# Design review of a nanobody against LptC

The target was the LPS export ABC transporter periplasmic protein LptC from Betaproteobacteria.

Target sequence: MKKLVWLAALVVLFYGHSRWMLSESRVLPWIEKHEQAVFEQKEGVCNHFTWDTKVSVRANHAKGEWQLDGDKAYMCDYIRAANATVRLLKPQIHTDTELVSLQRSGFPWMSAEVKVQQTTRFELPGRPTLTETGETTYVLRRTVKGMQIAEMTTRSEGNFPR

Starting nanobody, numbered sequentially along the chain: QLQLQESGPGLVKPSETLSLTCTVSGGSVSSDYYIWGWIRQPPGKGLEWIGHIFDGELTDYNPSLENRVTISVDTSKNQFSLKLSSVTAADTAVYYCARKEISPRFGFRGEVRGQGTLVTVSS

Here is the predicted structure of the unmutated complex.
């Protein structure tokens, strides 16, 4: 009797700790650091993705639609190529991130579905500011390697001049 | 609809300058926030980035080629061009022009590429 009560208490405490580690106060700073690491092309940024990551990107624009669907390897190659070009222009980039929703689920391997609304401002000397807004849904999973992205879906729009 | 078309000589002698022009239709080469570039694919090999130009003046070239490459824009003809000097047989490839759109969130978004033109470097 007492052993079962103690086991139940330990399971509850483990569950509560796992939910806390996927709270807003831990998840939002992690997302912001991840995105900064992508822009700065820090070594090891690809370790932020699970081996079975699925990525979907949709970016609508006045004259077309751009899309990317991929796995971890494809996403990492794309990030490297895209950010190299932008980095050479040496822009100032500012991103405002707001939480839209956070849902945690699963046991014992808890995941968090995090939906954020983001506005990114891109500035080059002597040019109008570009603004791109969008919504990103991350599925984050705590693993032995730490917090990782298992899924990322994003849609965005921008006010790009012709 | 935006279209890119490469043009230039298909045969170039060693030590001479390879010169290609990309004609832009359905859009303007002067549009802000587009990057205009050149890519090549040697026979049996993968794509190799040559370089690109932003706003008619900010260039970025592949370090392996940067001493020999110039990319420029002619806004009056809605064209941009590639000059590669001192060519050798190793420069034989299919050459493509391309446009990339700058994206604050993704670096760039989308690539429009021409159909390509074969340039052979041979005596």
């Amino acid at each position: 009797m007492k052993k079962l009560v103690w086991l139940a208490a330990l399971v509850v405490l483990f569950y509560g700790h796992s939910r806390w580690m996927l709270s807003e106060s831990r998840v939002l700073p992690w997302i912001e650091k991840h995105e900064q690491a992508v822009f700065e092309q820090k070594e090891g940024v690809c370790n932020h993705f699970t081996w079975d990551t699925k990525v979907s990107v949709r970016a609508n624009h006045a004259k077309g639609e751009w899309q990317l669907d991929g796995d971890k390897a494809y996403m990492c190659d794309y990030i490297r190529a895209a950010n190299a070009t932008v980095r050479l222009l040496k822009p100032q980039i500012h991103t405002d991130t707001e939480l839209v929703s956070l849902q945690r689920s699963g046991f014992p391997w808890m995941s968090a579905e995090v939906k954020v609304q983001q506005t990114t401002r891109f500035e080059l000397p002597g040019r109008p500011t570009l603004t791109e807004t969008g919504e990103t849904t991350y599925v984050l999973r705590r693993t032995v390697k730490g917090m990782q992205i298992a899924e990322m879906t994003t849609r965005s729009e921008g006010n790009f001049p012709r | 609809q935006l279209q890119l078309q490469e043009s230039g000589p298909g045969l170039v002698k060693p030590s001479e300058t390879l010169s290609l022009t990309c004609t832009v239709s359905g859009g303007s080469v002067s549009s802000d926030y587009y990057i205009w570039g050149w890519i090549r694919q040697p026979p049996g090999k993968g794509l190799e980035w040559i370089g690109h130009i932003f706003d008619g003046e900010l260039t970025d070239y592949n370090p392996s080629l940067e001493n020999r490459v110039t990319i420029s824009v002619d806004t009056s003809k809605n064209q941009f061009s590639l000059k590669l000097s001192s060519v050798t047989a190793a420069d034989t490839a299919v050459y493509y022009c391309a446009r990339k759109e700058i994206s604050p969130r993704f670096g760039f978004r989308g690539e429009v590429r021409g159909q390509g033109t074969l340039v052979t470097v041979s005596s």

All structures and binding effects described here came from computation, and none was measured.

1. With R109Y, the binder was predicted to bind more tightly than the starting design. In CDR3, R109 had lain against the target's A59, H61, W66 and F160, hydrogen bonded to the backbone of A59 and N60, and formed a salt bridge with E132. Tyrosine stayed against A59, H61 and W66 and exchanged the salt bridge for a hydrogen bond, suggesting that an aromatic ring suited this partly aromatic site and that the charge was dispensable. Among other shifts, binder R105 gained a salt bridge with target E35 and lost its hydrogen bond to T154. R109Y was carried forward.

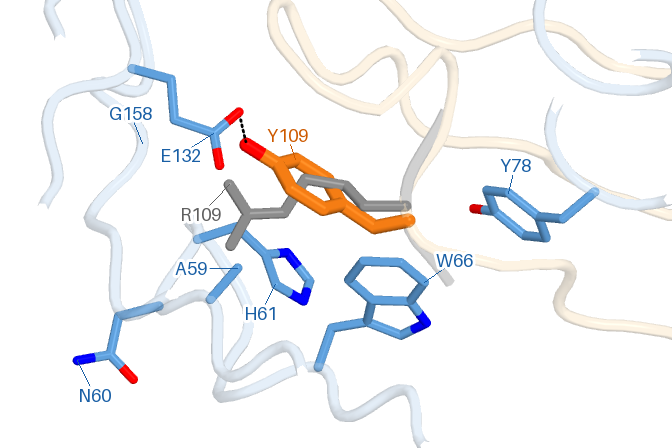
R109Y beside target A59, H61, W66 and E132, with the old side chain in gray, the new one in orange and target residues in blue. Dashes in these pictures mark polar contacts in a single prediction; the discussion ignores those that don't recur across predictions.

2. The next design carried D32E/L58Y/R105E/F106Y, and predicted affinity fell far below that of the best design so far. D32 in CDR1 and L58 in CDR2 had only grazed the target. In CDR3, R105 had paired with target E35 and hydrogen bonded to Q118 and T136, while F106 had rested against target V57, W66, E132 and T154. The new complex could not be modelled reliably. Placing a negative charge near the target's acidic E35 and E132 was a plausible cause, but no replacement was isolated, and none was kept.

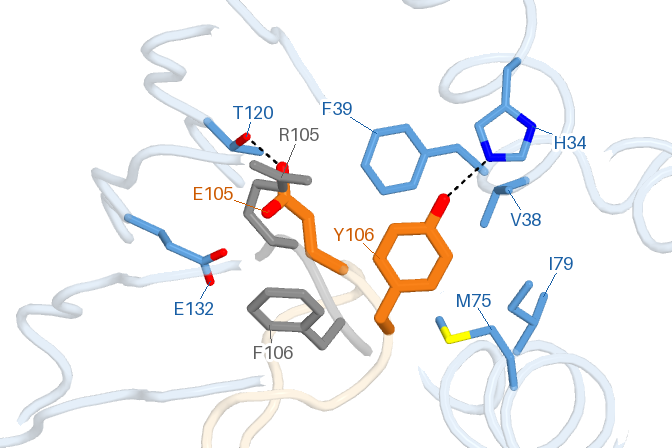
F106Y and R105E, with target residues including V38, F39, T120 and E132.

3. I102F/R105Q came next, and it severely hurt predicted binding. Both positions lay in CDR3, where I102 had touched the target's hydrophobic F122 and L130 and R105 had supplied the salt bridge to target E35. No trustworthy binding arrangement emerged, so the explanation remained an inference: phenylalanine may have been too bulky, neutral glutamine may have been a poor substitute for the longer, charged arginine, or both. The pair was dropped.

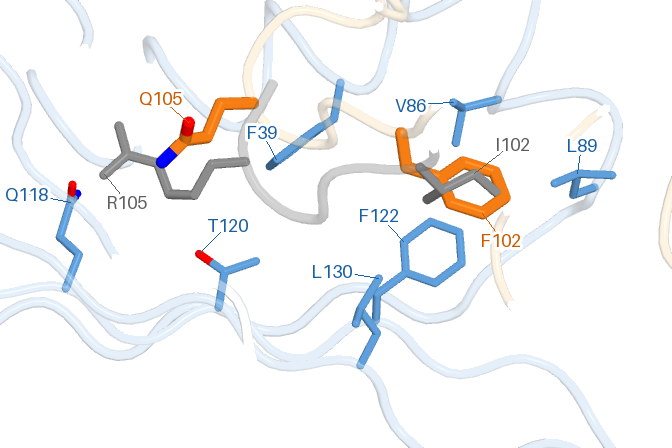
R105Q and I102F laid onto the earlier design's pose, with target L89, Q118, F122 and L130.

4. In the P104S design, predicted recognition of the target was much poorer. This CDR3 proline had nestled among target T120, F122, L130, T131 and E132, and the serine design could not be placed with confidence. Proline offers a nonpolar ring and restricts the backbone, so a small, polar serine probably cost hydrophobic contact, loop rigidity or both. P104 was retained.

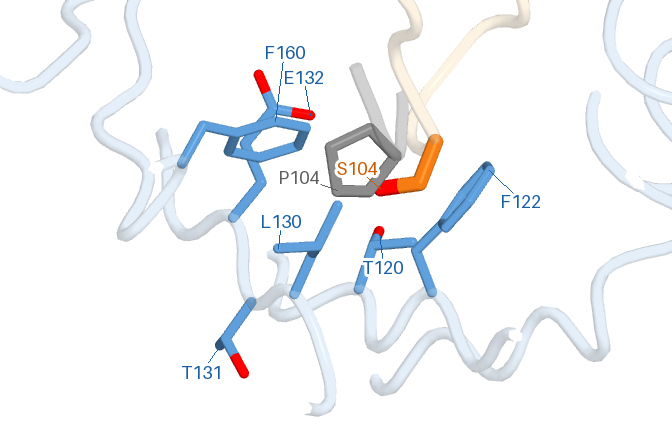
P104S among target T120, F122, L130, T131, E132 and F160.

5. Once D32E/G107Y was introduced, the best design so far was outperformed in predicted binding. G107 in CDR3 had only brushed target A82 and V86, whereas tyrosine reached F39, A82, T85, V86 and I93. Position 32 stayed at the margin. Filling a largely hydrophobic space beside the target's helices was therefore the likelier source of the gain, although the replacements came together. Binder W49 and H52 also picked up contacts with target A84, while binder Y33 lost its hold on target P128. Both replacements were carried forward.

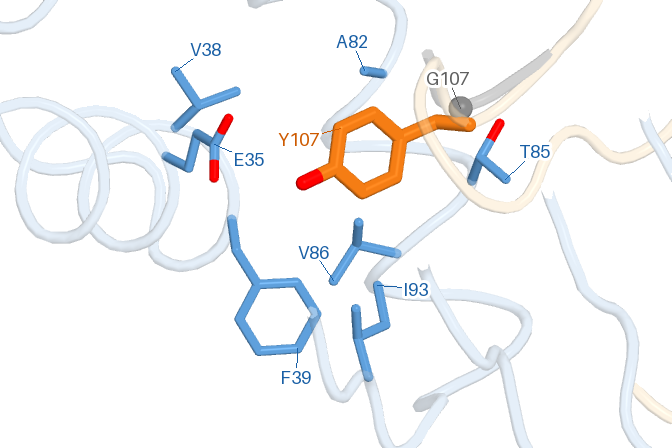
G107Y with target F39, A82, T85, V86 and I93.

6. With K100R, the binder was expected to bind about as tightly as the best design so far. K100, near the start of CDR3, had made only slight contact with target A81 and T85. Arginine added a hydrogen bond to the A81 backbone, but binder H52 lost its hydrogen bond to target A84 and its close contact with A84 and L88. These changes may have cancelled out, and the replacement was not adopted from this design.

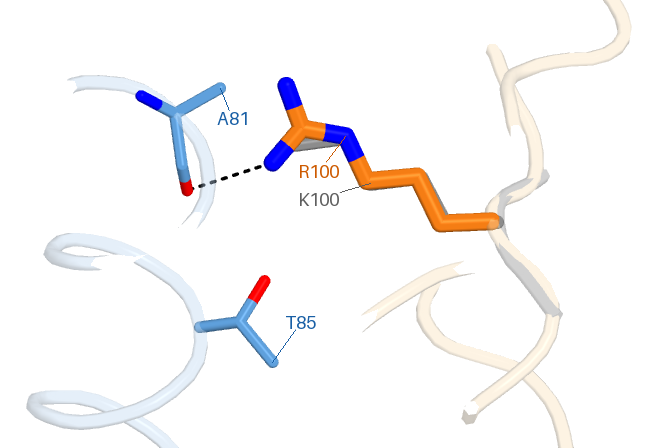
K100R beside target A81 and T85.

7. The next design carried the reversion E32D, and predicted affinity roughly matched that of the best design so far. Either acidic side chain at this CDR1 position merely skimmed the target loop around R127. Binder W49 lost contact with target A84 at no evident cost. Since undoing D32E made little difference, the gain in design 5 could be attributed mainly to G107Y. E32 stayed in place.

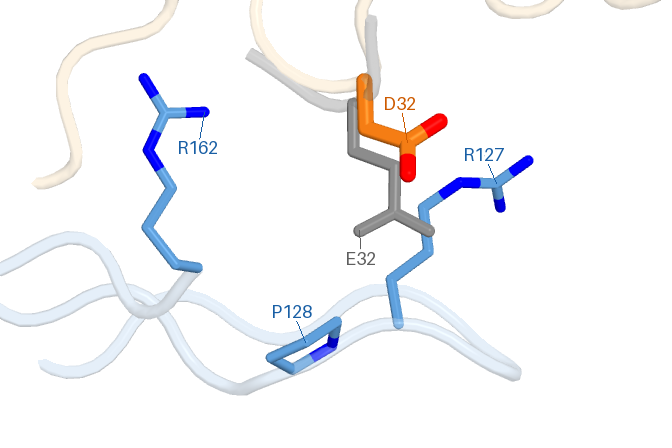
E32D near target R127, P128 and R162.

8. L58I/K100E/S103G/G110R followed, and it greatly weakened predicted binding. L58 in CDR2 and K100 and G110 in CDR3 had touched the target only lightly, while S103 had hydrogen bonded to target E132. The design had no dependable modelled position on the target. Loss of the serine hydroxyl, crowding by arginine near target W66 and Y78, and charge reversal at binder position 100 were all possible causes that could not be separated. None of the replacements was kept.

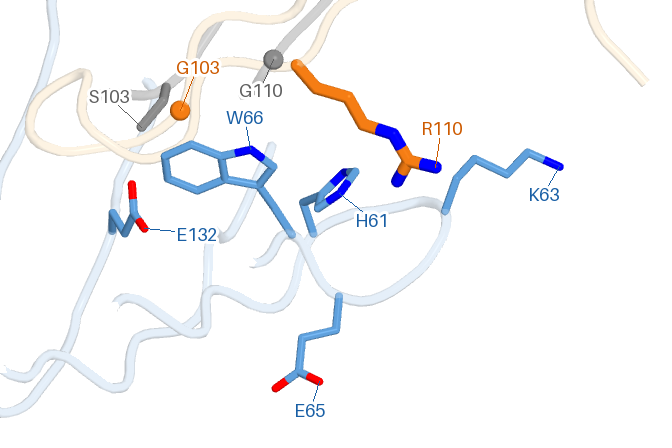
G110R and S103G laid onto the earlier design's pose, with target H61, K63, E65, W66 and E132.

9. In the Y33R/K100R/Y107L/Y109F design, predicted recognition of the target was better. In CDR1, position 33 exchanged contact with target L130 for F160, although the new arginine sat close to the like charge of target R162. In CDR3, R100 hydrogen bonded to target T85 and the A81 backbone. L107 covered less surface than tyrosine but still met target A82 and V86, and F109 remained against target A59, W66 and E132 without the hydrogen bond. Neither tyrosine hydroxyl thus seemed essential, but the contacts did not reveal which replacement produced the gain. All were carried forward.

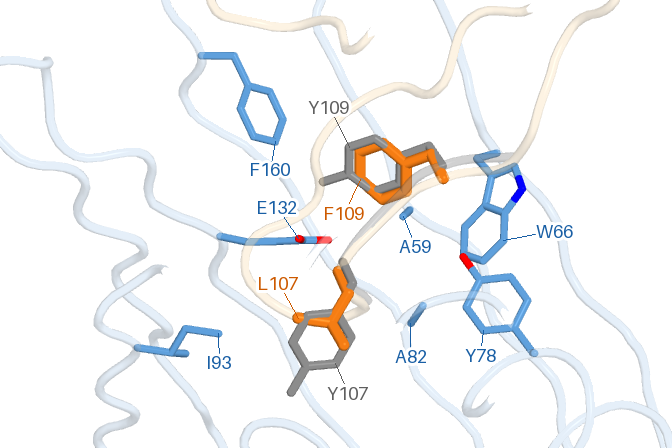
Y109F and Y107L with target A59, W66, Y78, A82 and E132.

10. When R100V/F106G was introduced, the best design so far remained by far the stronger predicted binder. Valine could not make the side-chain hydrogen bonds that R100 had formed with target A81 and T85, and glycine removed the ring that had lain against target V57, W66 and T154. The resulting complex was too uncertain to interpret. An emptied hydrophobic site and a more flexible CDR3 were reasonable explanations, though the lost polar contacts may also have mattered. Both replacements were discarded.

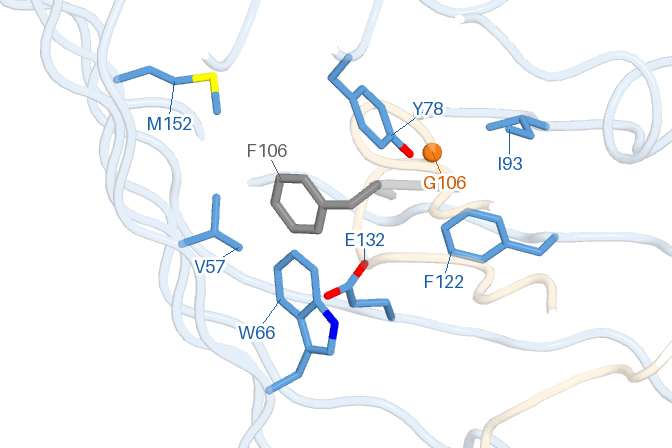
F106G with target residues including V57, W66, Y78 and M152.

11. With R105N/G110I, the binder was predicted to bind far less tightly, and its placement was uncertain. Asparagine lacked the charge and reach with which R105 had engaged target E35 and Q118. Isoleucine added a branched side chain where G110 had just met target W66 and Y78, which may have crowded the interface or distorted CDR3. Either could have caused the loss, and neither was kept.

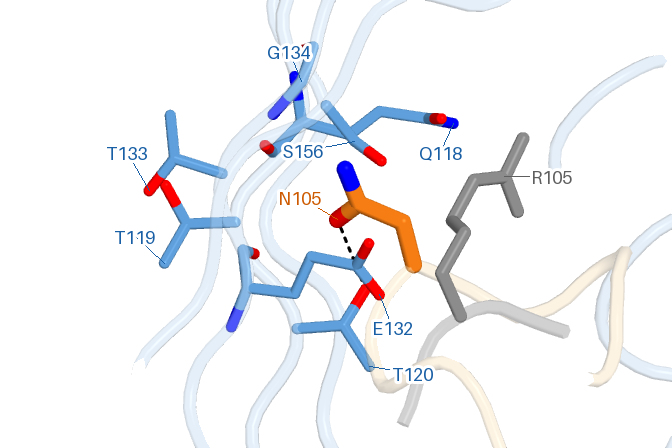
R105N with target Q118, T120, E132 and S156.

12. The next design carried F54L/R100E, and computed affinity dropped sharply relative to the best design so far. F54 in CDR2 had spanned target L88, L89, L124 and R127, while R100 had hydrogen bonded to target A81 and T85. No reliable complex was obtained. Leucine may have covered the hydrophobic patch less fully, and glutamate could not replace arginine as a hydrogen bond donor, but their shares were unknown. The pair was rejected.

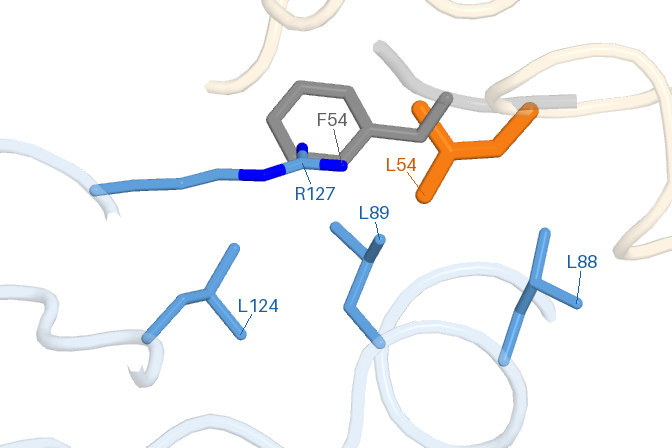
F54L beside target L88, L89, L124 and R127.

13. R105A/F109W came next, and it badly hurt predicted binding. A105 preserved the backbone hydrogen bond to target E132 but lost the salt bridge with E35 and the hydrogen bond to Q118. W109 touched the same target residues as phenylalanine, namely A59, W66 and E132, while binder F106 shifted from target W66 to Y78. Losing the arginine's interactions fitted the other poor results involving position 105, although the larger tryptophan might also have disturbed the loop. Neither replacement was retained.

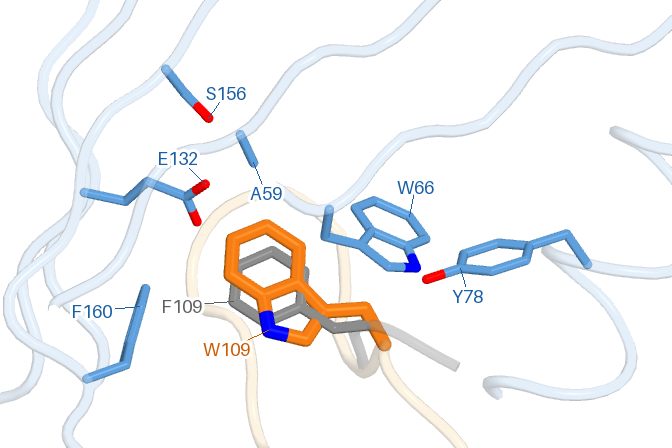
F109W with target A59, W66, Y78, E132 and F160.

14. In the D60G/F106Y design, modelled recognition of the target was far poorer. D60 in CDR2 had formed a salt bridge with target R87 and leaned on L88, whereas glycine kept only a faint contact with L88. Y106 still met target V57, W66 and T154, and added contact with E132 and a backbone hydrogen bond to Y78. Binder E57 also lost its salt bridge with target R127. The missing charge pairs, or the cost of burying a hydroxyl, may have outweighed the additions. The design was set aside.

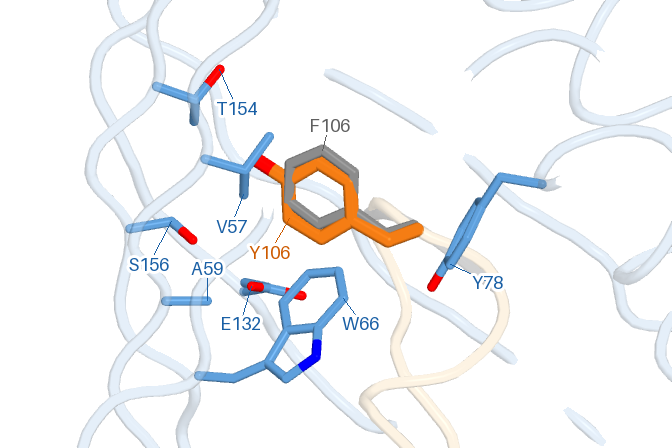
F106Y among target V57, W66, Y78, E132 and T154.

15. When H52I was introduced, the best design so far remained much the stronger predicted binder. H52 in CDR2 had only skirted target A84 and L88, and isoleucine contacted both more closely. Elsewhere, binder I35 lost contact with target L88, binder D60 lost its close fit against target R87, and the salt bridge to target R127 passed from binder E57 to E32. This mixture of gains and losses did not clearly explain so large a drop. H52 was retained.

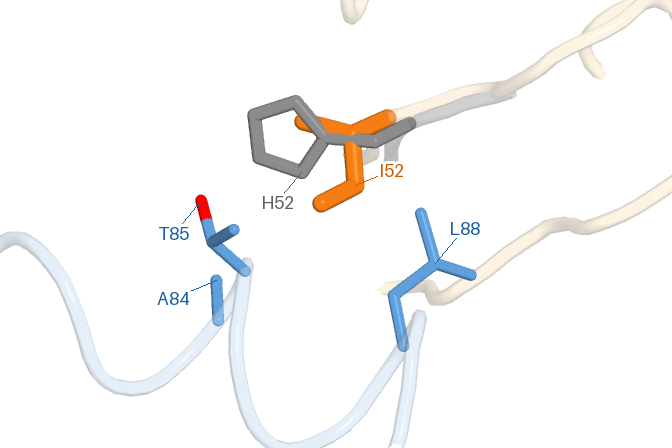
H52I beside target A84, T85 and L88.

Design 9 was the best overall, with predicted binding far better than that of the starting nanobody. Its net replacements were D32E/Y33R/K100R/G107L/R109F, and its interface was modelled with confidence.

Final sequence: QLQLQESGPGLVKPSETLSLTCTVSGGSVSSERYIWGWIRQPPGKGLEWIGHIFDGELTDYNPSLENRVTISVDTSKNQFSLKLSSVTAADTAVYYCARREISPRFLFFGEVRGQGTLVTVSS

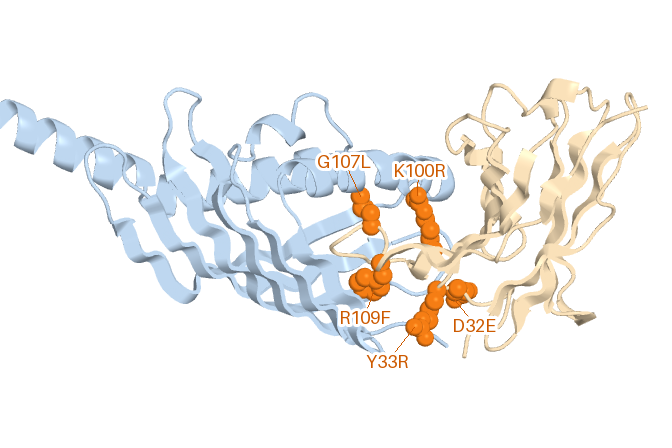
The final complex, with the target in pale blue, the binder in pale orange and side chains that differ from the start as orange spheres.

Against this target, the predictions favored an interface carried mainly by a largely hydrophobic CDR3. They favored proline at binder position 104 against target F122 and L130, a sizeable side chain such as leucine or tyrosine at 107 against target A82 and V86, and phenylalanine or tyrosine at 109 beside target A59 and W66. These positions had the clearest evidence. The best designs also kept binder I102 and F106 on nonpolar patches, S103 bonded to target E132, and the long, positive R105 paired with target E35. Every design that replaced R105 or F106 fared far worse, although each also carried other replacements.

Around that core, the predictions favored a CDR2 that retained H52, set the aromatic F54 against target L88, L89 and L124, and offered acidic side chains to the target's arginines, with D55 and E57 facing R127 and D60 facing R87. Binder position 100 accepted lysine or arginine, and position 32 accepted either acid. The predictions argued directly against P104S and H52I. With less certainty, because the replacements came in groups, they also argued against removing the positive charge at binder positions 100 or 105, losing the acid at 60, putting glycine or tyrosine at 106, and placing a bulky side chain at 110.